Substitutions in a minibinder for an IS30-like HTH domain protein

The target was a transposase IS30-like HTH domain-containing protein from Bacillota.

Target sequence: MRLTGKYRYLTFEDRKKIEAWHLLGDRPVDIAARLSVHHTTIYKELQRGATGALDANQREGYSAELAERRLRESFKRRGKRAPAAQ

Starting minibinder sequence: SEVGRLSRLASRAMRAFGRARRSRDKARKARRALRLLKRLIRALLRKGDRGEATPADERLLKQSVADYARFRFKLAYAERRVREERAGNN

Co-folded model of the target and the binder:
């Protein structure tokens, strides 16, 4: 799949959608298409918010709040302002 | 409304699961609850995409996602019990 000139930052609202779709068992490539991002963006995001436990679909669980918290904490360590929460 | 109707149907299905006693009945009721919760979650996501989600809708989405996760585990357990009962393992 080719996404030309369309990469964007994920918002917290996007992360909540990812959380719901992931829980419903949707594939990362389909989630990426819905959000108009490259599928690697979704794979990285699923890792960022990984809960450390399997969910009901026998996949690594994902939490939008955990992903957002981790992102904010990483920016604080580097002295940079965190991306705006939405 | 679609969200309101689906919310009421999903709640009824979850209560029916709670009343069921036999593992096969619990599995059937859990499957119905999951189908309705999935429809509800997708309806709420569409409402949000249209810019029409209220704060109440956002709270309902969060609760519905939690209920869906909970019932996925309830279904898995009930289906395991059905298999064990068929094999004579109690």
């Amino acid at each position: 799949m080719r996404l030309t000139g369309k990469y964007r930052y994920l918002t917290f609202e996007d992360r909540k959608k990812i959380e719901a779709w992931h829980l419903l068992g949707d594939r990362p490539v389909d989630i990426a298409a819905r959000l108009s991002v490259h599928h690697t963006t979704i794979y990285k995001e699923l890792q960022r918010g990984a809960t450390g436990a399997l969910d009901a679909n026998q996949r690594e669980g994902y939490s939008a709040e955990l992903a957002e918290r981790r992102l904010r904490e990483s920016f604080k360590r580097r002295g940079k302002r965190a991306p705006a929460a939405q | 409304s679609e969200v309101g109707r689906l919310s009421r149907l999903a709640s009824r299905a979850m209560r029916a699961f709670g009343r069921a006693r036999r593992s096969r009945d619990k599995a059937r009721k859990a499957r119905r609850a999951l189908r309705l919760l999935k429809r509800l979650i997708r309806a709420l996501l569409r409402k949000g995409d249209r810019g029409e989600a209220t704060p109440a809708d956002e709270r309902l989405l969060k609760q519905s996602v939690a209920d869906y996760a909970r019932f996925r585990f309830k279904l898995a357990y009930a289906e395991r019990r059905v298999r064990e009962e068929r094999a004579g393992n109690n």

All structures and binding effects described here came from computation, and none was measured.

The first variant had glutamine in place of Arg72, on the binder's third helix, and it scored above the starting design. Arginine had rested against target Ala56 and hydrogen-bonded to target Asn57, both in a loop. Glutamine kept the Ala56 contact without the hydrogen bond. Elsewhere, binder Val65 lost touch with target Leu23, and binder Phe73 with target Ala56. These losses did not explain the gain, although a shorter, uncharged side chain may have been easier to accommodate beside the loop. This variant became the parent, the design on which further substitutions were made.

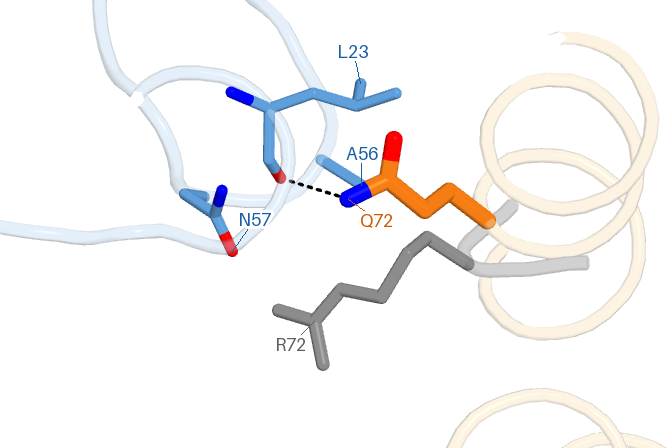
Glutamine (orange) in place of binder Arg72 (gray), with target Leu23, Ala56 and Asn57 in blue. Only one of the repeated predictions is pictured each time, with dashes for its possible hydrogen bonds; the text goes by what most predictions agree on, which may be fewer bonds.

Lysine in place of Gln63, also on the third helix, was predicted to be neutral. Neither side chain made a lasting contact with the target, so the added positive charge presumably had no partner to attract or repel. The parent kept Gln63.

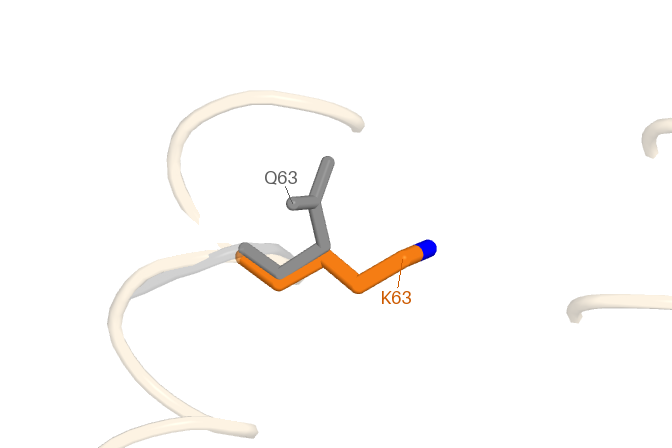
Lysine in place of binder Gln63, with no target residue near enough to be drawn.

With valine in place of Tyr68 on the same helix, computed binding went down. The tyrosine had lain against Leu23 and Leu24, neighbors on a target helix, and the variant could not be placed on the target with confidence. Valine is hydrophobic but short, and probably could not span both leucines as the aromatic ring had. Tyr68 was retained.

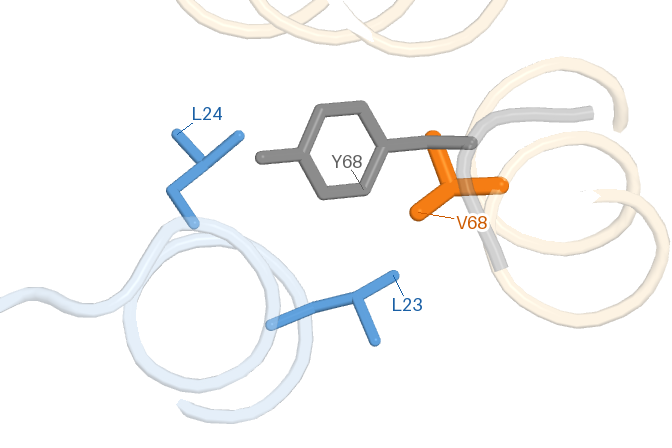
Valine in place of binder Tyr68, beside target Leu23 and Leu24.

Lysine in place of Arg42, on the binder's second helix, was predicted to be deleterious. Arginine had leaned on target Leu24 and formed a salt bridge with target Asp26, despite the like charge of target Arg34 nearby. Lysine preserved the charge, yet no reliable bound arrangement emerged. This suggested that arginine's reach or its flat guanidinium group, which can donate several hydrogen bonds to a carboxylate, also mattered. The substitution was dropped.

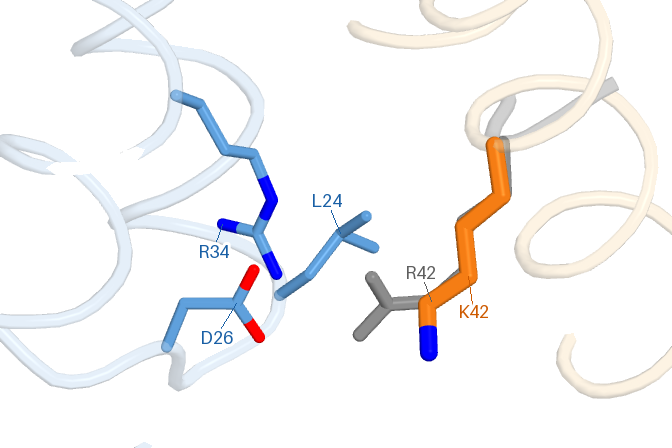
Lysine in place of binder Arg42, with target Leu24, Asp26 and Arg34.

A variant with leucine in place of Gln72 scored below the parent. Glutamine had touched target Ala56, whereas leucine's contacts could not be assigned because the modelled complex was uncertain. A nonpolar side chain might seem a natural match for alanine, but this target loop also contains Asp55 and Asn57, and a polar amide may have suited those surroundings better. Glutamine stayed.

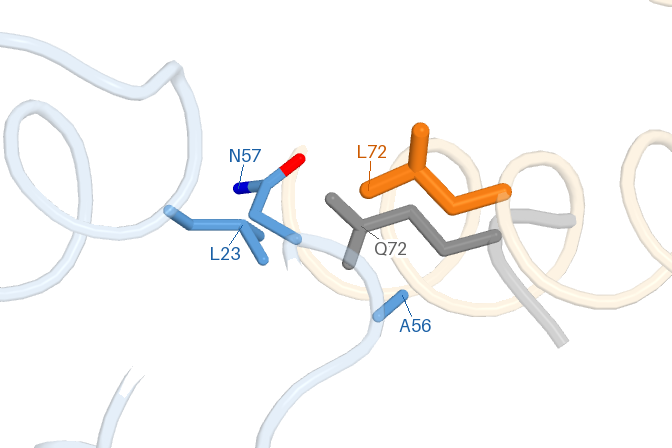
Leucine in place of binder Gln72, near target Leu23, Ala56 and Asn57.

Tyrosine in place of Gln72 sent computed binding sharply down. The parent's contact with target Ala56 gave way to a model with no well-defined interface, perhaps because the rigid ring was too bulky for the space beside the loop. Glutamine, which was kept, had now outscored arginine, leucine and tyrosine, consistent with a preference for a modestly sized, neutral, polar residue.

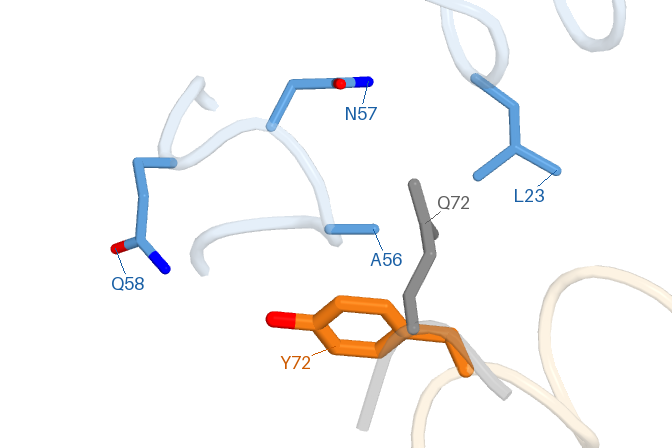
Tyrosine in place of binder Gln72, with target Leu23, Ala56, Asn57 and Gln58.

The next variant combined leucine in place of Lys38, on the second helix, with leucine in place of Val65, on the third, and it scored far below the parent. In the parent, Lys38 had met target Leu24 and Val65 had met target Ala20. Although both partners were nonpolar, the two leucines yielded no convincing complex. The loss could not be assigned to either substitution alone, and neither was carried forward.

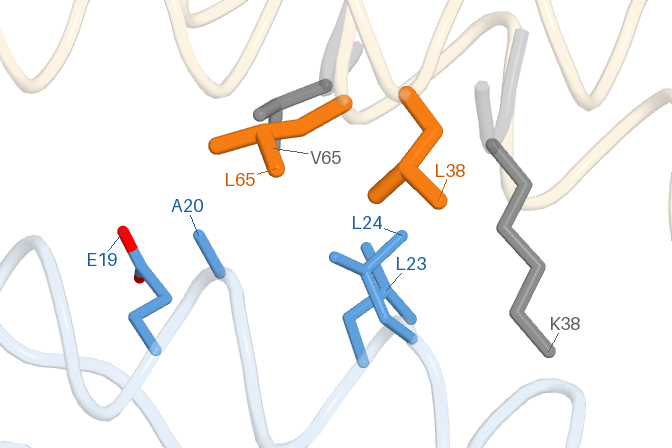
Leucines in place of binder Lys38 and Val65, with target Glu19, Ala20, Leu23 and Leu24.

Tyrosine in place of Lys38, made by itself, was predicted to be deleterious. The flexible lysine chain had lain against target Leu24, and with tyrosine the binder's position became uncertain. Aromatic rings often pack well against leucine, but this position may have lacked room for one. The parent was unchanged.

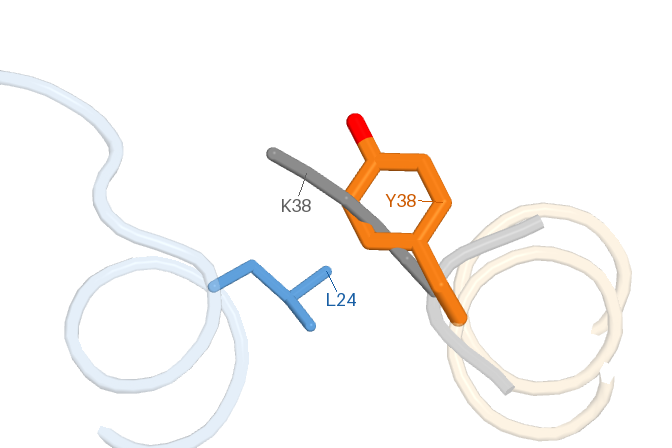
Tyrosine in place of binder Lys38, next to target Leu24.

Computed binding went up with serine in place of Lys38 and methionine in place of Ala69. Serine only grazed target Leu24, against which lysine had packed. On the third helix, methionine contacted target Leu23 as alanine had, but offered a longer nonpolar side chain with which to cover it. Fuller burial of that leucine could have helped, as could the removal of bulk or charge at binder position 38, but no variant separated the two effects. Both substitutions passed into the new parent.

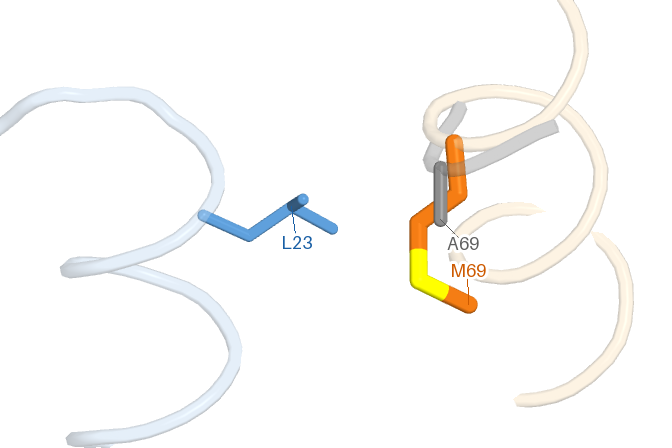
Methionine in place of binder Ala69, beside target Leu23.

Proline in place of Arg42 was predicted to be strongly deleterious. It removed the side chain that had touched target Leu24 and paired with target Asp26, and no dependable binding mode was found. Proline also lacks the backbone amide hydrogen used in helical hydrogen bonding, so distortion of the second helix may have added to the loss. Arg42 was kept.

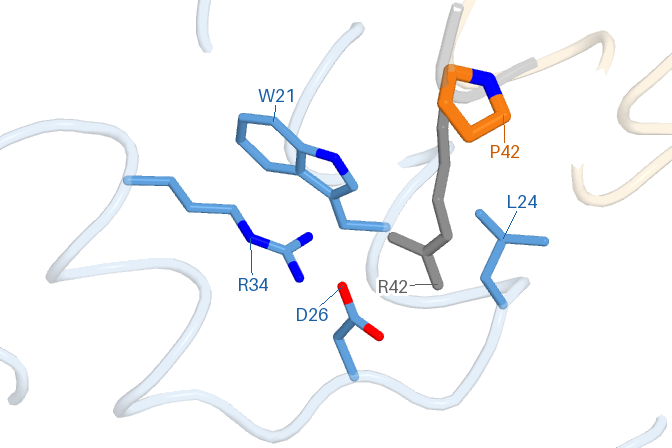
Proline in place of binder Arg42, with target Trp21, Leu24, Asp26 and Arg34.

A variant carrying alanine in place of Arg42 and phenylalanine in place of Val65 scored far below the parent. Alanine could not reproduce the salt bridge to target Asp26, and phenylalanine put a large ring where valine, in this parent, had touched target Leu23. The modelled complex was too uncertain to show new contacts. Either change could have been responsible, and both were discarded.

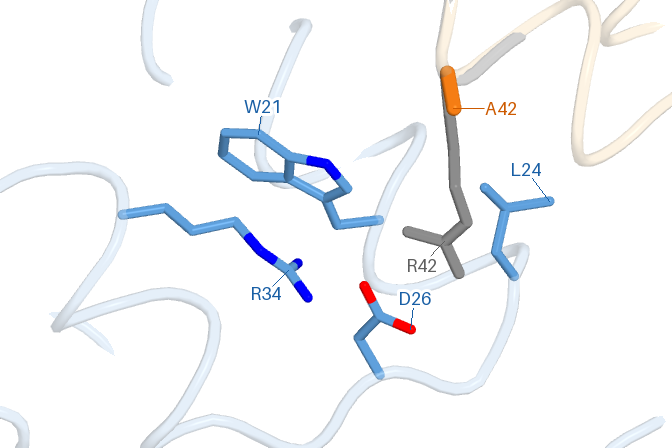
Alanine in place of binder Arg42, with the variant laid onto the parent's pose near target Trp21, Leu24, Asp26 and Arg34.

With leucine in place of Asp49 and lysine in place of Val65, computed binding fell steeply. Asp49, on the binder's second helix, had formed a salt bridge with target Lys17, while Val65 had sat against target Leu23. The variant, which had no reliable placement, thus exchanged a paired charge for a hydrocarbon and brought a charge to a nonpolar contact. Both were plausible costs, though their shares were unknown. The parent stood.

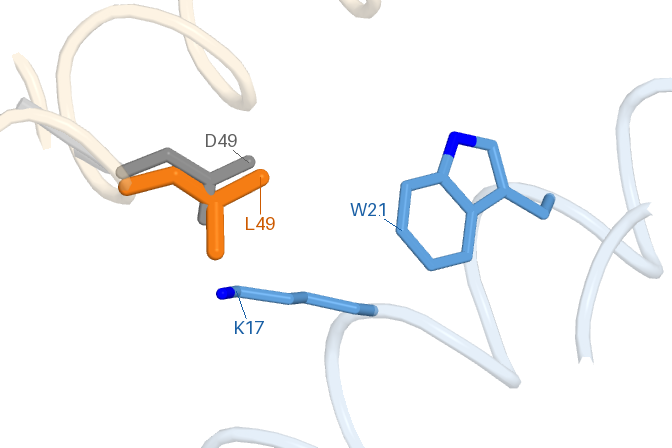
Leucine in place of binder Asp49, with the variant superimposed on the parent's pose beside target Lys17 and Trp21.

Alanine in place of Arg42, this time alone, was predicted to be highly deleterious. Without the arginine's contacts to target Leu24 and Asp26, the binder again had no clear position on the target. Because alanine is well suited to helices, the result pointed to the missing side chain more than to a disturbed backbone. It also showed that this substitution sufficed for a large loss, leaving the effect of the earlier phenylalanine at binder position 65 unresolved. Arginine remained.

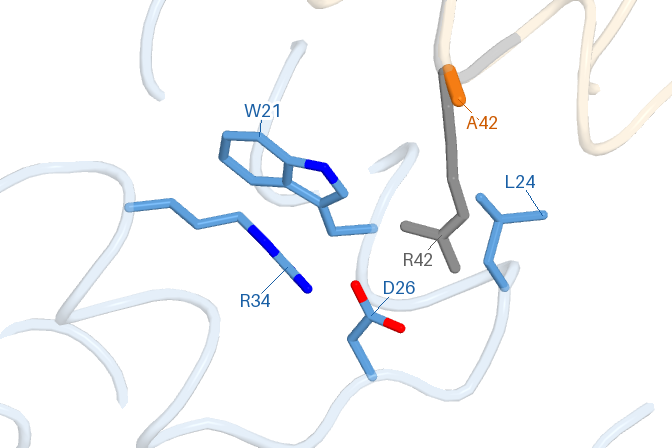
Alanine in place of binder Arg42, with target Trp21, Leu24, Asp26 and Arg34.

Threonine in place of Ile41, together with phenylalanine in place of Leu45, scored far below the parent. These residues lay one turn apart on the second helix, where Ile41 had packed against target Leu24 and Leu45 against target Trp21. Threonine offered less nonpolar surface, and phenylalanine may have crowded the tryptophan. With two changes and no trustworthy model of the complex, neither explanation could be singled out. The pair was not adopted.

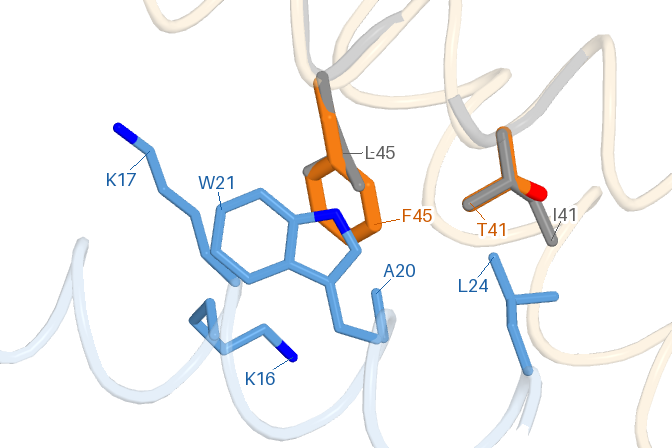
Threonine in place of binder Ile41 and phenylalanine in place of binder Leu45, laid onto the parent's pose with target Lys16, Lys17, Ala20, Trp21 and Leu24.

Methionine in place of Val65 was predicted to be strongly beneficial. Valine had reached only target Leu23, whereas methionine lay along the target helix against Glu19, Ala20 and Leu23. Its long, unbranched side chain probably followed a surface that valine was too short to cover. The interface also adjusted elsewhere: binder Leu45 gained contact with target Ala20, binder Phe73 settled against target Asp55 and Ala56, and binder Gln72 lost its contact with Ala56. The gain may therefore have reflected a better fit of both binder helices. This variant became the parent.

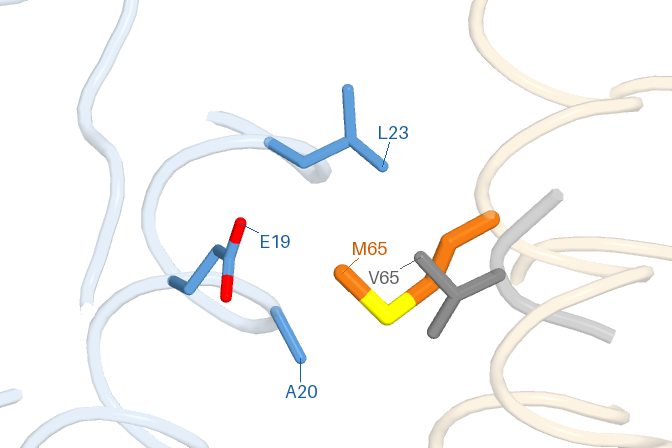
Methionine in place of binder Val65, with target Glu19, Ala20 and Leu23.

Tryptophan in place of Ser38 drove computed binding far down. Serine had only brushed target Leu24, and the much larger indole ring left the complex poorly defined. Together with the earlier tyrosine result, this suggested that the position had little room for bulky rings, although flexible lysine had been accommodated. Ser38 was retained.

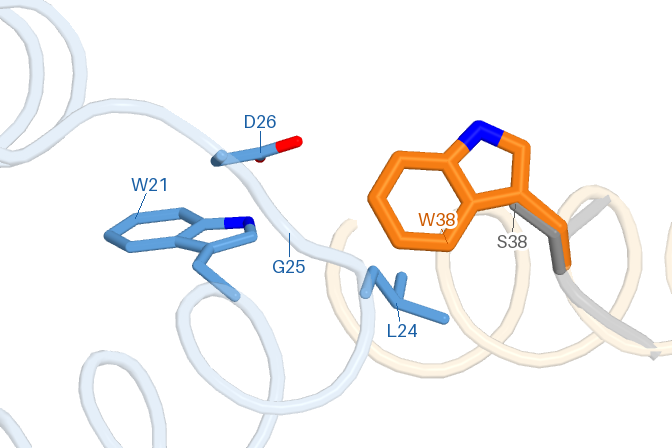
Tryptophan in place of binder Ser38, with the variant laid onto the parent's pose near target Trp21, Leu24, Gly25 and Asp26.

The best design overall carried serine in place of Lys38, methionine in place of Val65, methionine in place of Ala69 and glutamine in place of Arg72. It scored far above the starting design, and its interface was predicted with confidence.

Final sequence: SEVGRLSRLASRAMRAFGRARRSRDKARKARRALRLLSRLIRALLRKGDRGEATPADERLLKQSMADYMRFQFKLAYAERRVREERAGNN

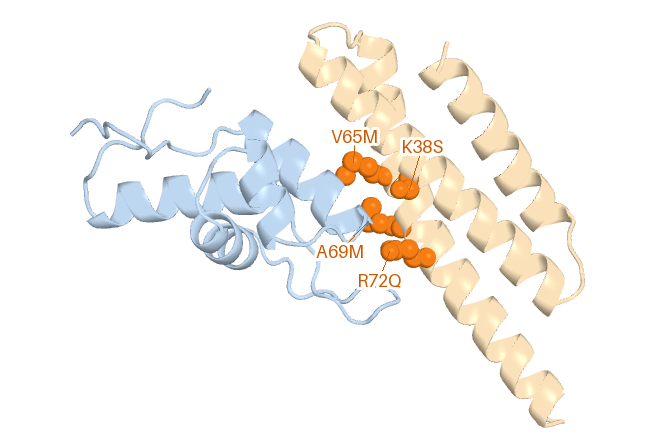
The whole final complex, with the target in pale blue, the binder in pale orange and the side chains that differ from the start as orange spheres.

The predictions favored a binder that covered the nonpolar patch formed by target Ala20, Trp21, Leu23 and Leu24. On the binder's second helix, aliphatic Ile41 and Leu45 served this role. The third helix supplied an aromatic ring at position 68 and flexible methionines at 65 and 69, with the clearest evidence for Met65, while Phe73 reached the target loop at Asp55 and Ala56. Salt bridges flanked the patch, joining binder Arg42 to target Asp26 and binder Asp49 to target Lys17. Arginine was preferred to every replacement tried at 42, even lysine. Support for the residues at binder positions 41, 45, 49 and 69 rested on contacts and paired substitutions, and for Phe73 on contacts alone.

Where the binder touched the target only lightly or not at all, the best-scoring design had modest polar residues, Ser38 and Gln72. The predictions argued against aromatic rings at either position, leucine at 72, valine at 68 and the removal of salt-bridge partners. Added hydrophobic bulk was not favored everywhere, and it raised computed binding most where a flexible side chain could extend along the target helix.